Mutating a nanobody against a DUF7768 domain-containing protein

Target sequence: MSKLIYCATPSRIVKSNKGMITQIMDLVTNQGYGPLHPFQALPYERYEGGPVGRDKSMEFCLRLVDISDELWMFGISNGTLMEVVRAQGREKPVELKFEGFDPQWKEFYEQLGAEFGNPLDKMLAEMGLSK

Starting nanobody: EVQLVESGGGLVQAGGSLRLSCAASGSTISGDLLGWYRQAPGKQRVVVASISSSGITDYSNSVKGRFTISRDNAKNTVYLQMNSLKPEDTAVYYCWLFSDSNRFYWGQGTQVTVSS

Backbone model:
Amino acid sequence: MSKLIYCATPSRIVKSNKGMITQIMDLVTNQGYGPLHPFQALPYERYEGGPVGRDKSMEFCLRLVDISDELWMFGISNGTLMEVVRAQGREKPVELKFEGFDPQWKEFYEQLGAEFGNPLDKMLAEMGLSK
Amino acid sequence: EVQLVESGGGLVQAGGSLRLSCAASGSTISGDLLGWYRQAPGKQRVVVASISSSGITDYSNSVKGRFTISRDNAKNTVYLQMNSLKPEDTAVYYCWLFSDSNRFYWGQGTQVTVSS
């Protein structure tokens, strides 16, 4: 049975490049998995940035995380971190897919290493996050 | 530079309660995502609870219904009310903050020990 992958993506990446949704979904599909992309299911302009609003849209996204088998994190934001925390709290695997998708990924990784005093890769593995 | 200082940990009997506090300095927290992680001996850090800038909360299954996260933006502080404590809740509890400028901060942690 194919896994369903929640594609946690910051809105800033999608707003700057709408083609990024398709690229992310293709990455998941090419590995033989089913992509669940929040901005395909809940288009930004009608939900988070539109009349539904951010809070209700986040509530819906967290429910989509609940039905997914894994979460793949394509960028760092308050929204995607809330989704990661939700997935971790439900013991769902979380994978980090920042490289090639979120240009801010190096700063985040370096900062985590500095705050915990451990090598970045080792600390992420200890948090249950992998690259 | 944001600094986070946890307090309120200690030794408590099973079934008891504790209230953890995390005071932030160096920036206001009003736009930030906040939460708690815990680390039991020999284990990796695991999620406990989170609270968004607008007050949306989430809890891990292991603490849902027993723990309550809250924030007081005027006092620049986040809280974790822990009720019905169990020995498996024994851990160092870490406050964390993710800023709206995408910076992640952790506190130094506070020890909670629940005896049976």

The site was largely helical. The nanobody's CDR1 and CDR3 lay against the target's Leu81, with CDR3 reaching the loop at Ile76 and Ser77. CDR2 covered the target's Met82 and met its Arg86 and Arg90, while framework residues touched its Gln88 and Gly89. Numbering runs sequentially along each chain, without an antibody scheme. All structures and binding outcomes here were computed, and none was measured.

The first variant was N102H, at a CDR3 asparagine that grazed the target's Ile76, Ser77 and Gln104. Against the running best, still the starting design, its predicted hold was neither firmer nor looser. Histidine only brushed the target's Arg12, Ile76, Ser77 and Phe108, apparently trading one marginal fit for another, and was not kept.

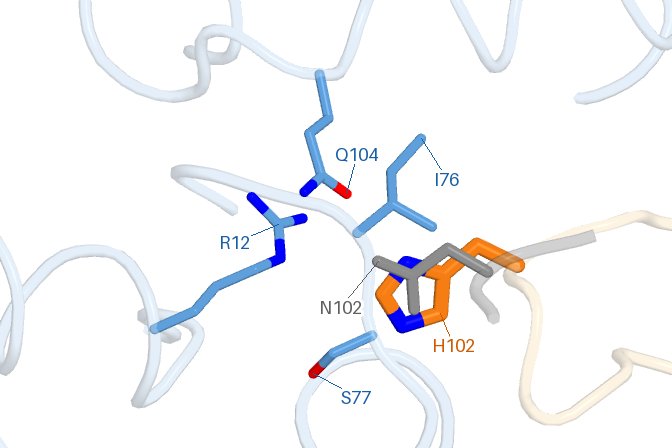
N102H near target Arg12, Ile76, Ser77 and Gln104, with the old side chain gray, the new one orange and target residues blue. Throughout, dashed lines are the polar contacts of just the one model drawn; some don't hold up in repeat predictions, and the text doesn't count them.

Next came I29L, F98L and R103H together. The binder's Ile29 had no lasting contact, Phe98 rested on the target's Ile76, Ser77, Asn78 and Leu81, and Arg103 skimmed its Gln111. The combination was a large predicted loss for binding, and no reliable pose emerged. Losing the well-packed ring at 98 was a plausible cause, though the mutations could not be separated.

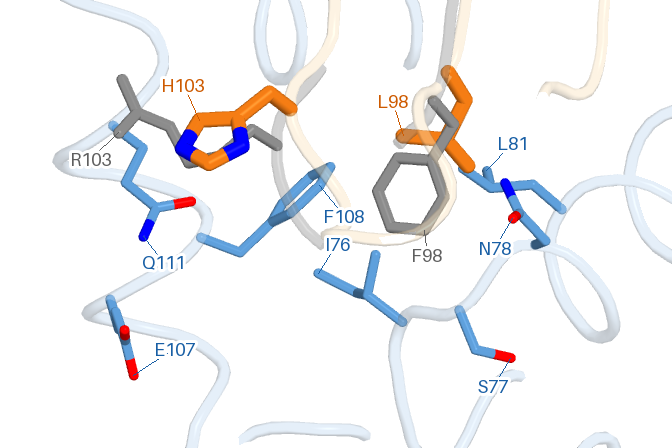
F98L and R103H beside target Ile76, Ser77, Asn78, Leu81 and Gln111.

S54G, D58G and R103Y changed that arginine again, along with two CDR2 residues. Ser54 hydrogen-bonded to the target's Asp55, and Asp58 formed salt bridges with its Arg86 and Arg90. Predicted affinity went down sharply, and the complex could not be modelled with confidence. The glycines removed both polar attachments and may also have loosened the loop.

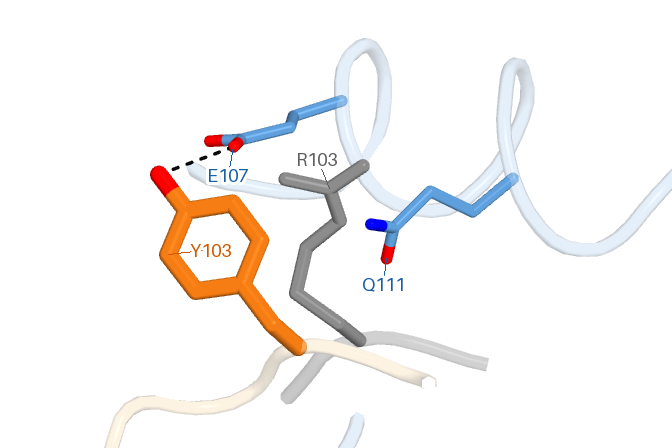
R103Y near target Glu107 and Gln111.

Another variant combined I56T, F98Y and F104H. The binder's Ile56 lay on the target's Asp55, Met58 and Met82, Phe98 on the patch from Ile76 to Leu81, and Phe104 on Leu81 and Leu112. The predicted verdict was impairment. Tyr98 preserved the old contacts, but Thr56 made no steady ones and His104 shifted to the target's Phe108. The more polar side chains at 56 and 104 probably covered the hydrophobic surface less well.

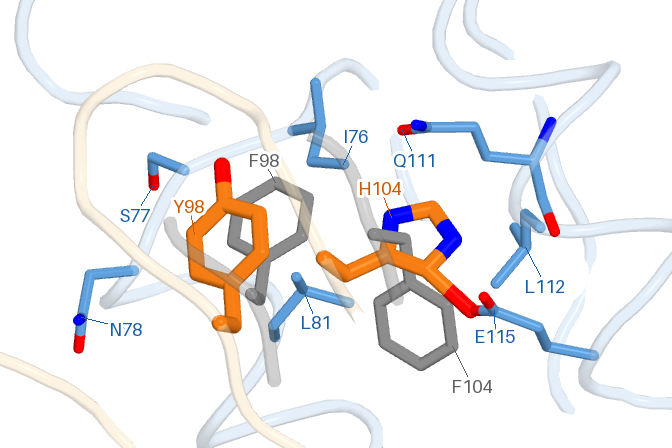
F104H and F98Y among target Ile76, Ser77, Asn78, Leu81 and Leu112.

R103Y was then tried alone, replacing the arginine that just reached the target's Gln111. It left predicted binding about where it was and was not adopted. Tyrosine packed against the target's Gln111 and Glu115 without evident benefit, which pointed to the glycines as the trouble in the earlier triple.

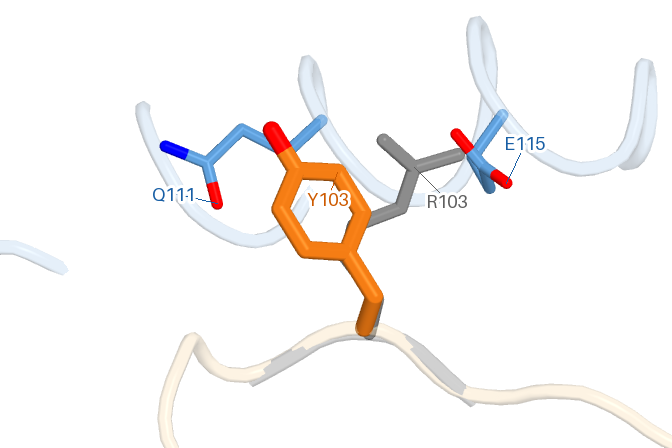
R103Y by target Gln111 and Glu115, with the old binder superimposed on the new pose.

T57I altered a CDR2 threonine with no persistent target contact. Modelled binding improved, and this became the running best. Isoleucine made no steady contact either, so the contacts did not explain the gain. It may have steadied the strand between the binder's Ile56 and Asp58.

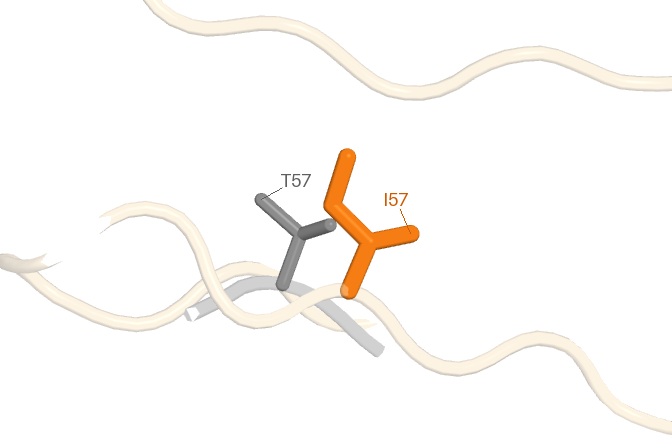
T57I, with no target residue close enough to draw.

D58Y replaced the aspartate paired with the target's Arg86 and Arg90. Judged against the running best, the predicted hold was far looser, with no trustworthy pose. Tyrosine can stack on arginine but cannot balance its charge. Like glycine, it lacked the carboxylate, which suggested that the salt bridges anchored the complex.

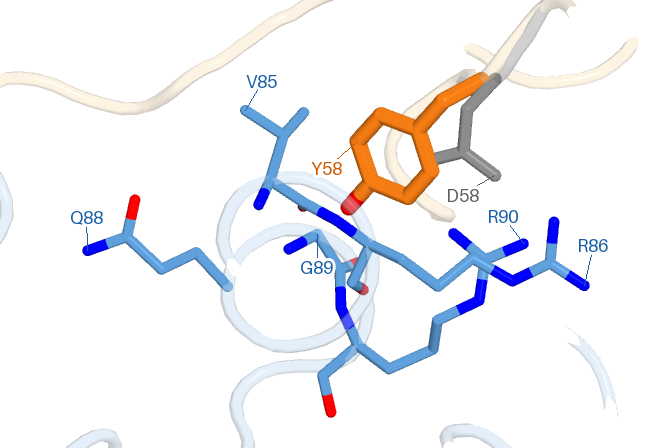
D58Y superimposed on the earlier design's pose, by target Val85, Arg86, Gln88, Gly89 and Arg90.

L33I was combined with F98L and R103H. In the running best, Leu33 touched the target's Leu81 and Met82, Phe98 had added Phe108 to its partners, and Arg103 formed a salt bridge with Glu115. The set was a heavy predicted loss, again without a dependable pose. F98L and R103H had now appeared together in two such losses, casting suspicion on that pair without clearing L33I.

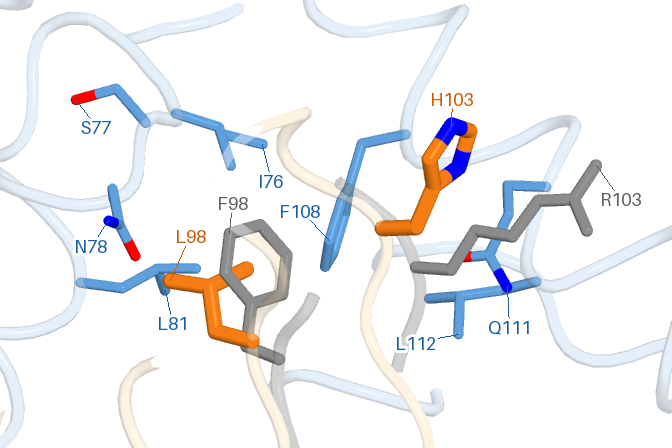
F98L and R103H near target Ile76, Ser77, Asn78, Leu81, Phe108 and Gln111.

L33V, S50A and R103I changed the same leucine and arginine, plus a CDR2 serine that grazed the target's Val85. Predicted affinity stayed about the same, and the running best stood. Val33 touched the target's Asn78, Ala50 its Met82 and Val85, and Ile103 its Gln111. The binder's Ile56 lost the target's Met82, and Trp96 lost Leu81. New packing at 50 may have offset these losses, and the salt bridge at 103 seemed dispensable.

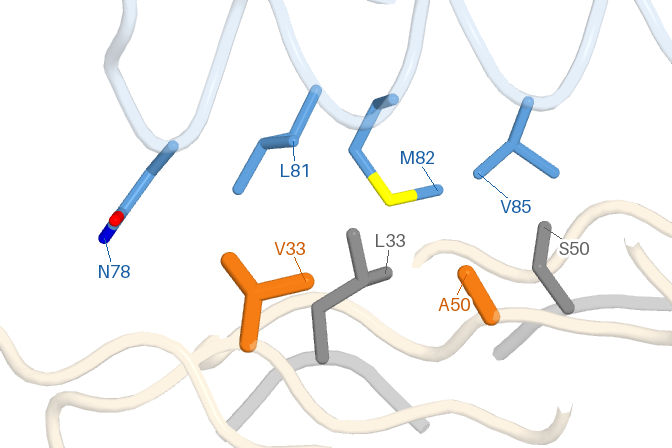
L33V and S50A against target Asn78, Leu81, Met82 and Val85.

L33Y came with S101D and Y105E. Leu33 sat on the target's Leu81 and Met82, Ser101 had no regular partner, and Tyr105 leaned on the target's Phe116. The computed verdict was improvement, and all three joined Ile57 in the running best. Tyr33 spanned the target's Leu81, Met82 and Val85, although the binder's Trp96 lost Leu81. Asp101 brushed the target's Gln111, and Glu105 made no stable contact. Broader coverage of the helix by the ring was an attractive explanation, but no mutation could be credited alone.

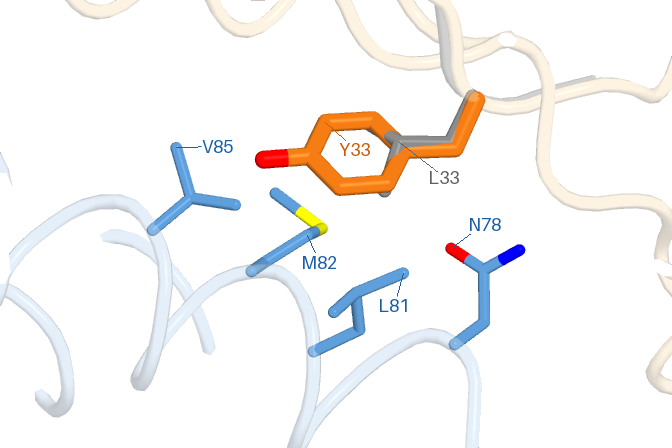
L33Y against target Asn78, Leu81, Met82 and Val85.

W96I, D100H and F104L all fell in CDR3. Trp96 packed against the target's Val85, Asp100 skimmed Asn78, and Phe104 now lay on Leu81 and Met123. Together they shifted predicted binding very unfavorably. Ile96 moved to the target's Met127 and Leu104 to Leu112, Met123 and Met127, while His100 still skimmed Asn78. The binder's Tyr33 also lost the target's Leu81. Smaller aliphatic side chains seemingly could not hold the central helix as the rings had.

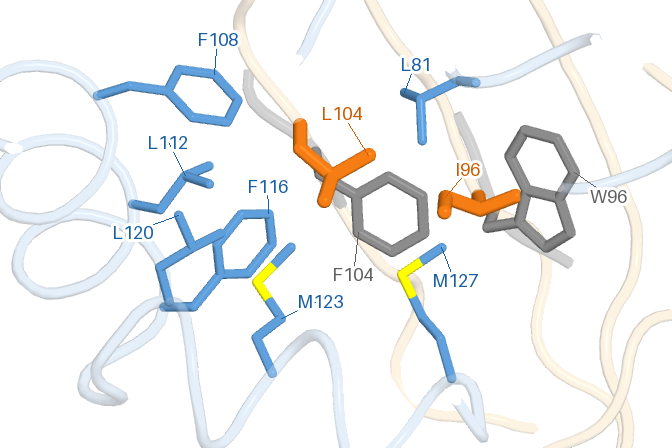
F104L and W96I among target Leu81, Leu112, Met123 and Met127.

S99D changed a CDR3 serine in slight contact with the target's Asn78. Modelled binding held steady, and the mutation was not retained. Aspartate found no lasting partner, so the position probably contributed little.

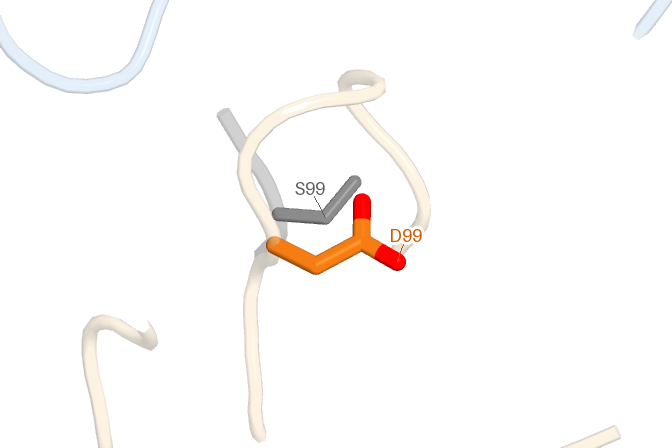
S99D, with no target residue near enough to show.

S54G, now on its own, removed the hydroxyl bonded to the target's Asp55. The predicted hold was neither firmer nor looser, and serine stayed. Glycine barely reached that aspartate, and the binder's Phe98 lost the target's Phe108. The hydrogen bond appeared optional here, leaving D58G the likeliest culprit in the earlier triple.

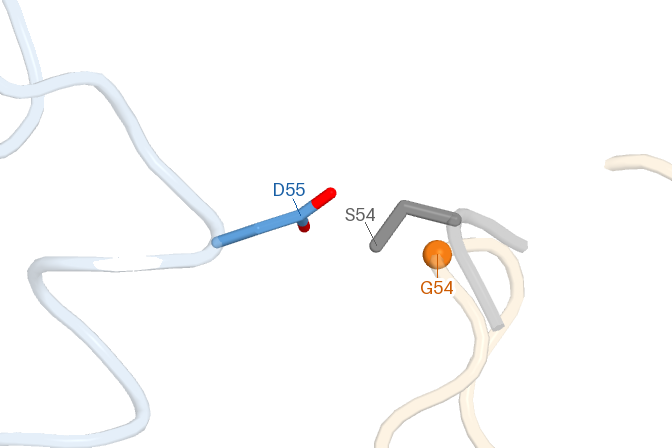
S54G next to target Asp55.

F104Y added a hydroxyl to the ring lying on the target's Leu81 and Met123. It was predicted to be roughly binding-neutral and was not carried forward. Tyr104 hydrogen-bonded to the backbone of the target's Pro119 and Met123, and packed on both and on Leu120. The binder's Phe98 gained the target's Met123 but lost Ser77 and Phe108, and framework Arg45 lost a salt bridge to the target's Glu126. Gains and losses presumably cancelled.

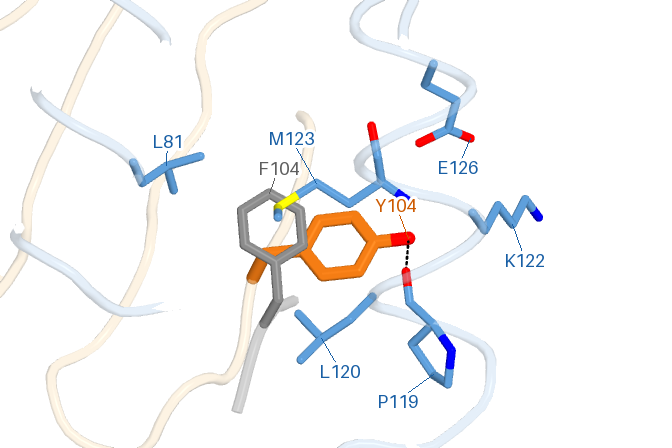
F104Y among target Leu81, Pro119, Leu120, Met123 and Glu126.

Y33I replaced the ring covering the target's Leu81, Met82 and Val85. Predicted affinity fell steeply. Isoleucine touched only the target's Asn78 and Met82, and the binder's Val47 lost Val85. Tyrosine therefore mattered in this background, probably by covering Leu81 and Val85. Size alone was no rule, since valine had been tolerated earlier, perhaps because the accompanying Ala50 reached the target's Val85.

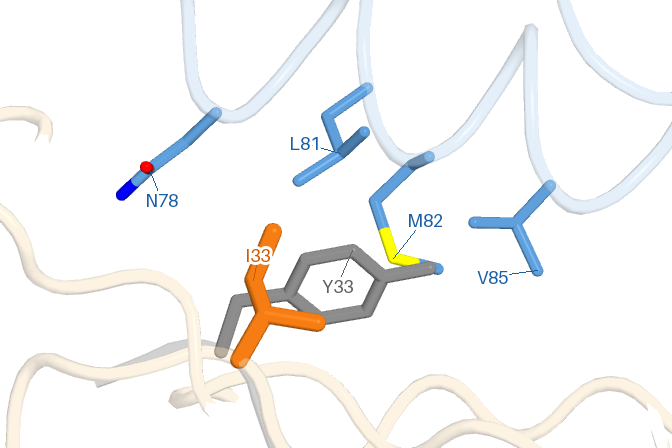
Y33I against target Asn78, Leu81, Met82 and Val85.

The best design overall carried L33Y, T57I, S101D and Y105E. It was predicted to bind better than the starting nanobody, with moderate confidence in the modelled interface.

Final nanobody: EVQLVESGGGLVQAGGSLRLSCAASGSTISGDYLGWYRQAPGKQRVVVASISSSGIIDYSNSVKGRFTISRDNAKNTVYLQMNSLKPEDTAVYYCWLFSDDNRFEWGQGTQVTVSS

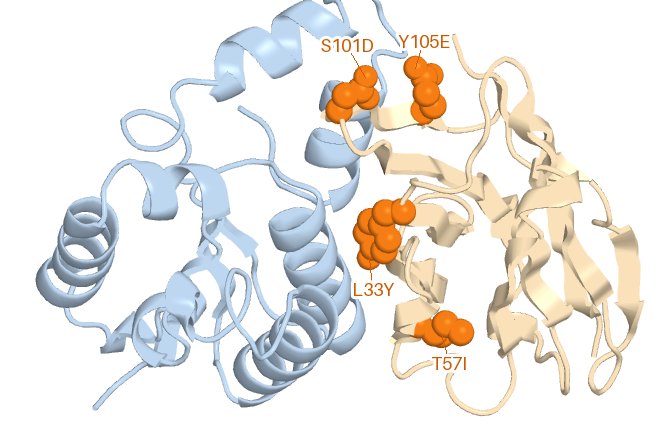
The final complex, with the target pale blue, the binder pale orange and side chains that differ from the start as orange spheres.

For this target, the predictions favor broad hydrophobic cover of its Leu81, Met82 and Val85, with an acidic side chain facing its Arg86 and Arg90. In the binder, that means Tyr33 and Asp58, each supported by a single substitution. The models also favor rings at 96, 98 and 104 and a hydrophobic residue at 56, though the losses there came only from combined mutations. Isoleucine is preferred at 57, for reasons the contacts leave open. Framework contacts with the target's Gln88 and Gly89 were present at both start and finish but went untested.

Binder positions 54, 99 and 102 tolerated the changes tried, as did 103 with tyrosine or isoleucine, and extra contacts did not by themselves raise predicted affinity. The changes to avoid are removing the charge at 58, putting isoleucine at 33 and, less certainly, shrinking the CDR3 rings or making 56 polar.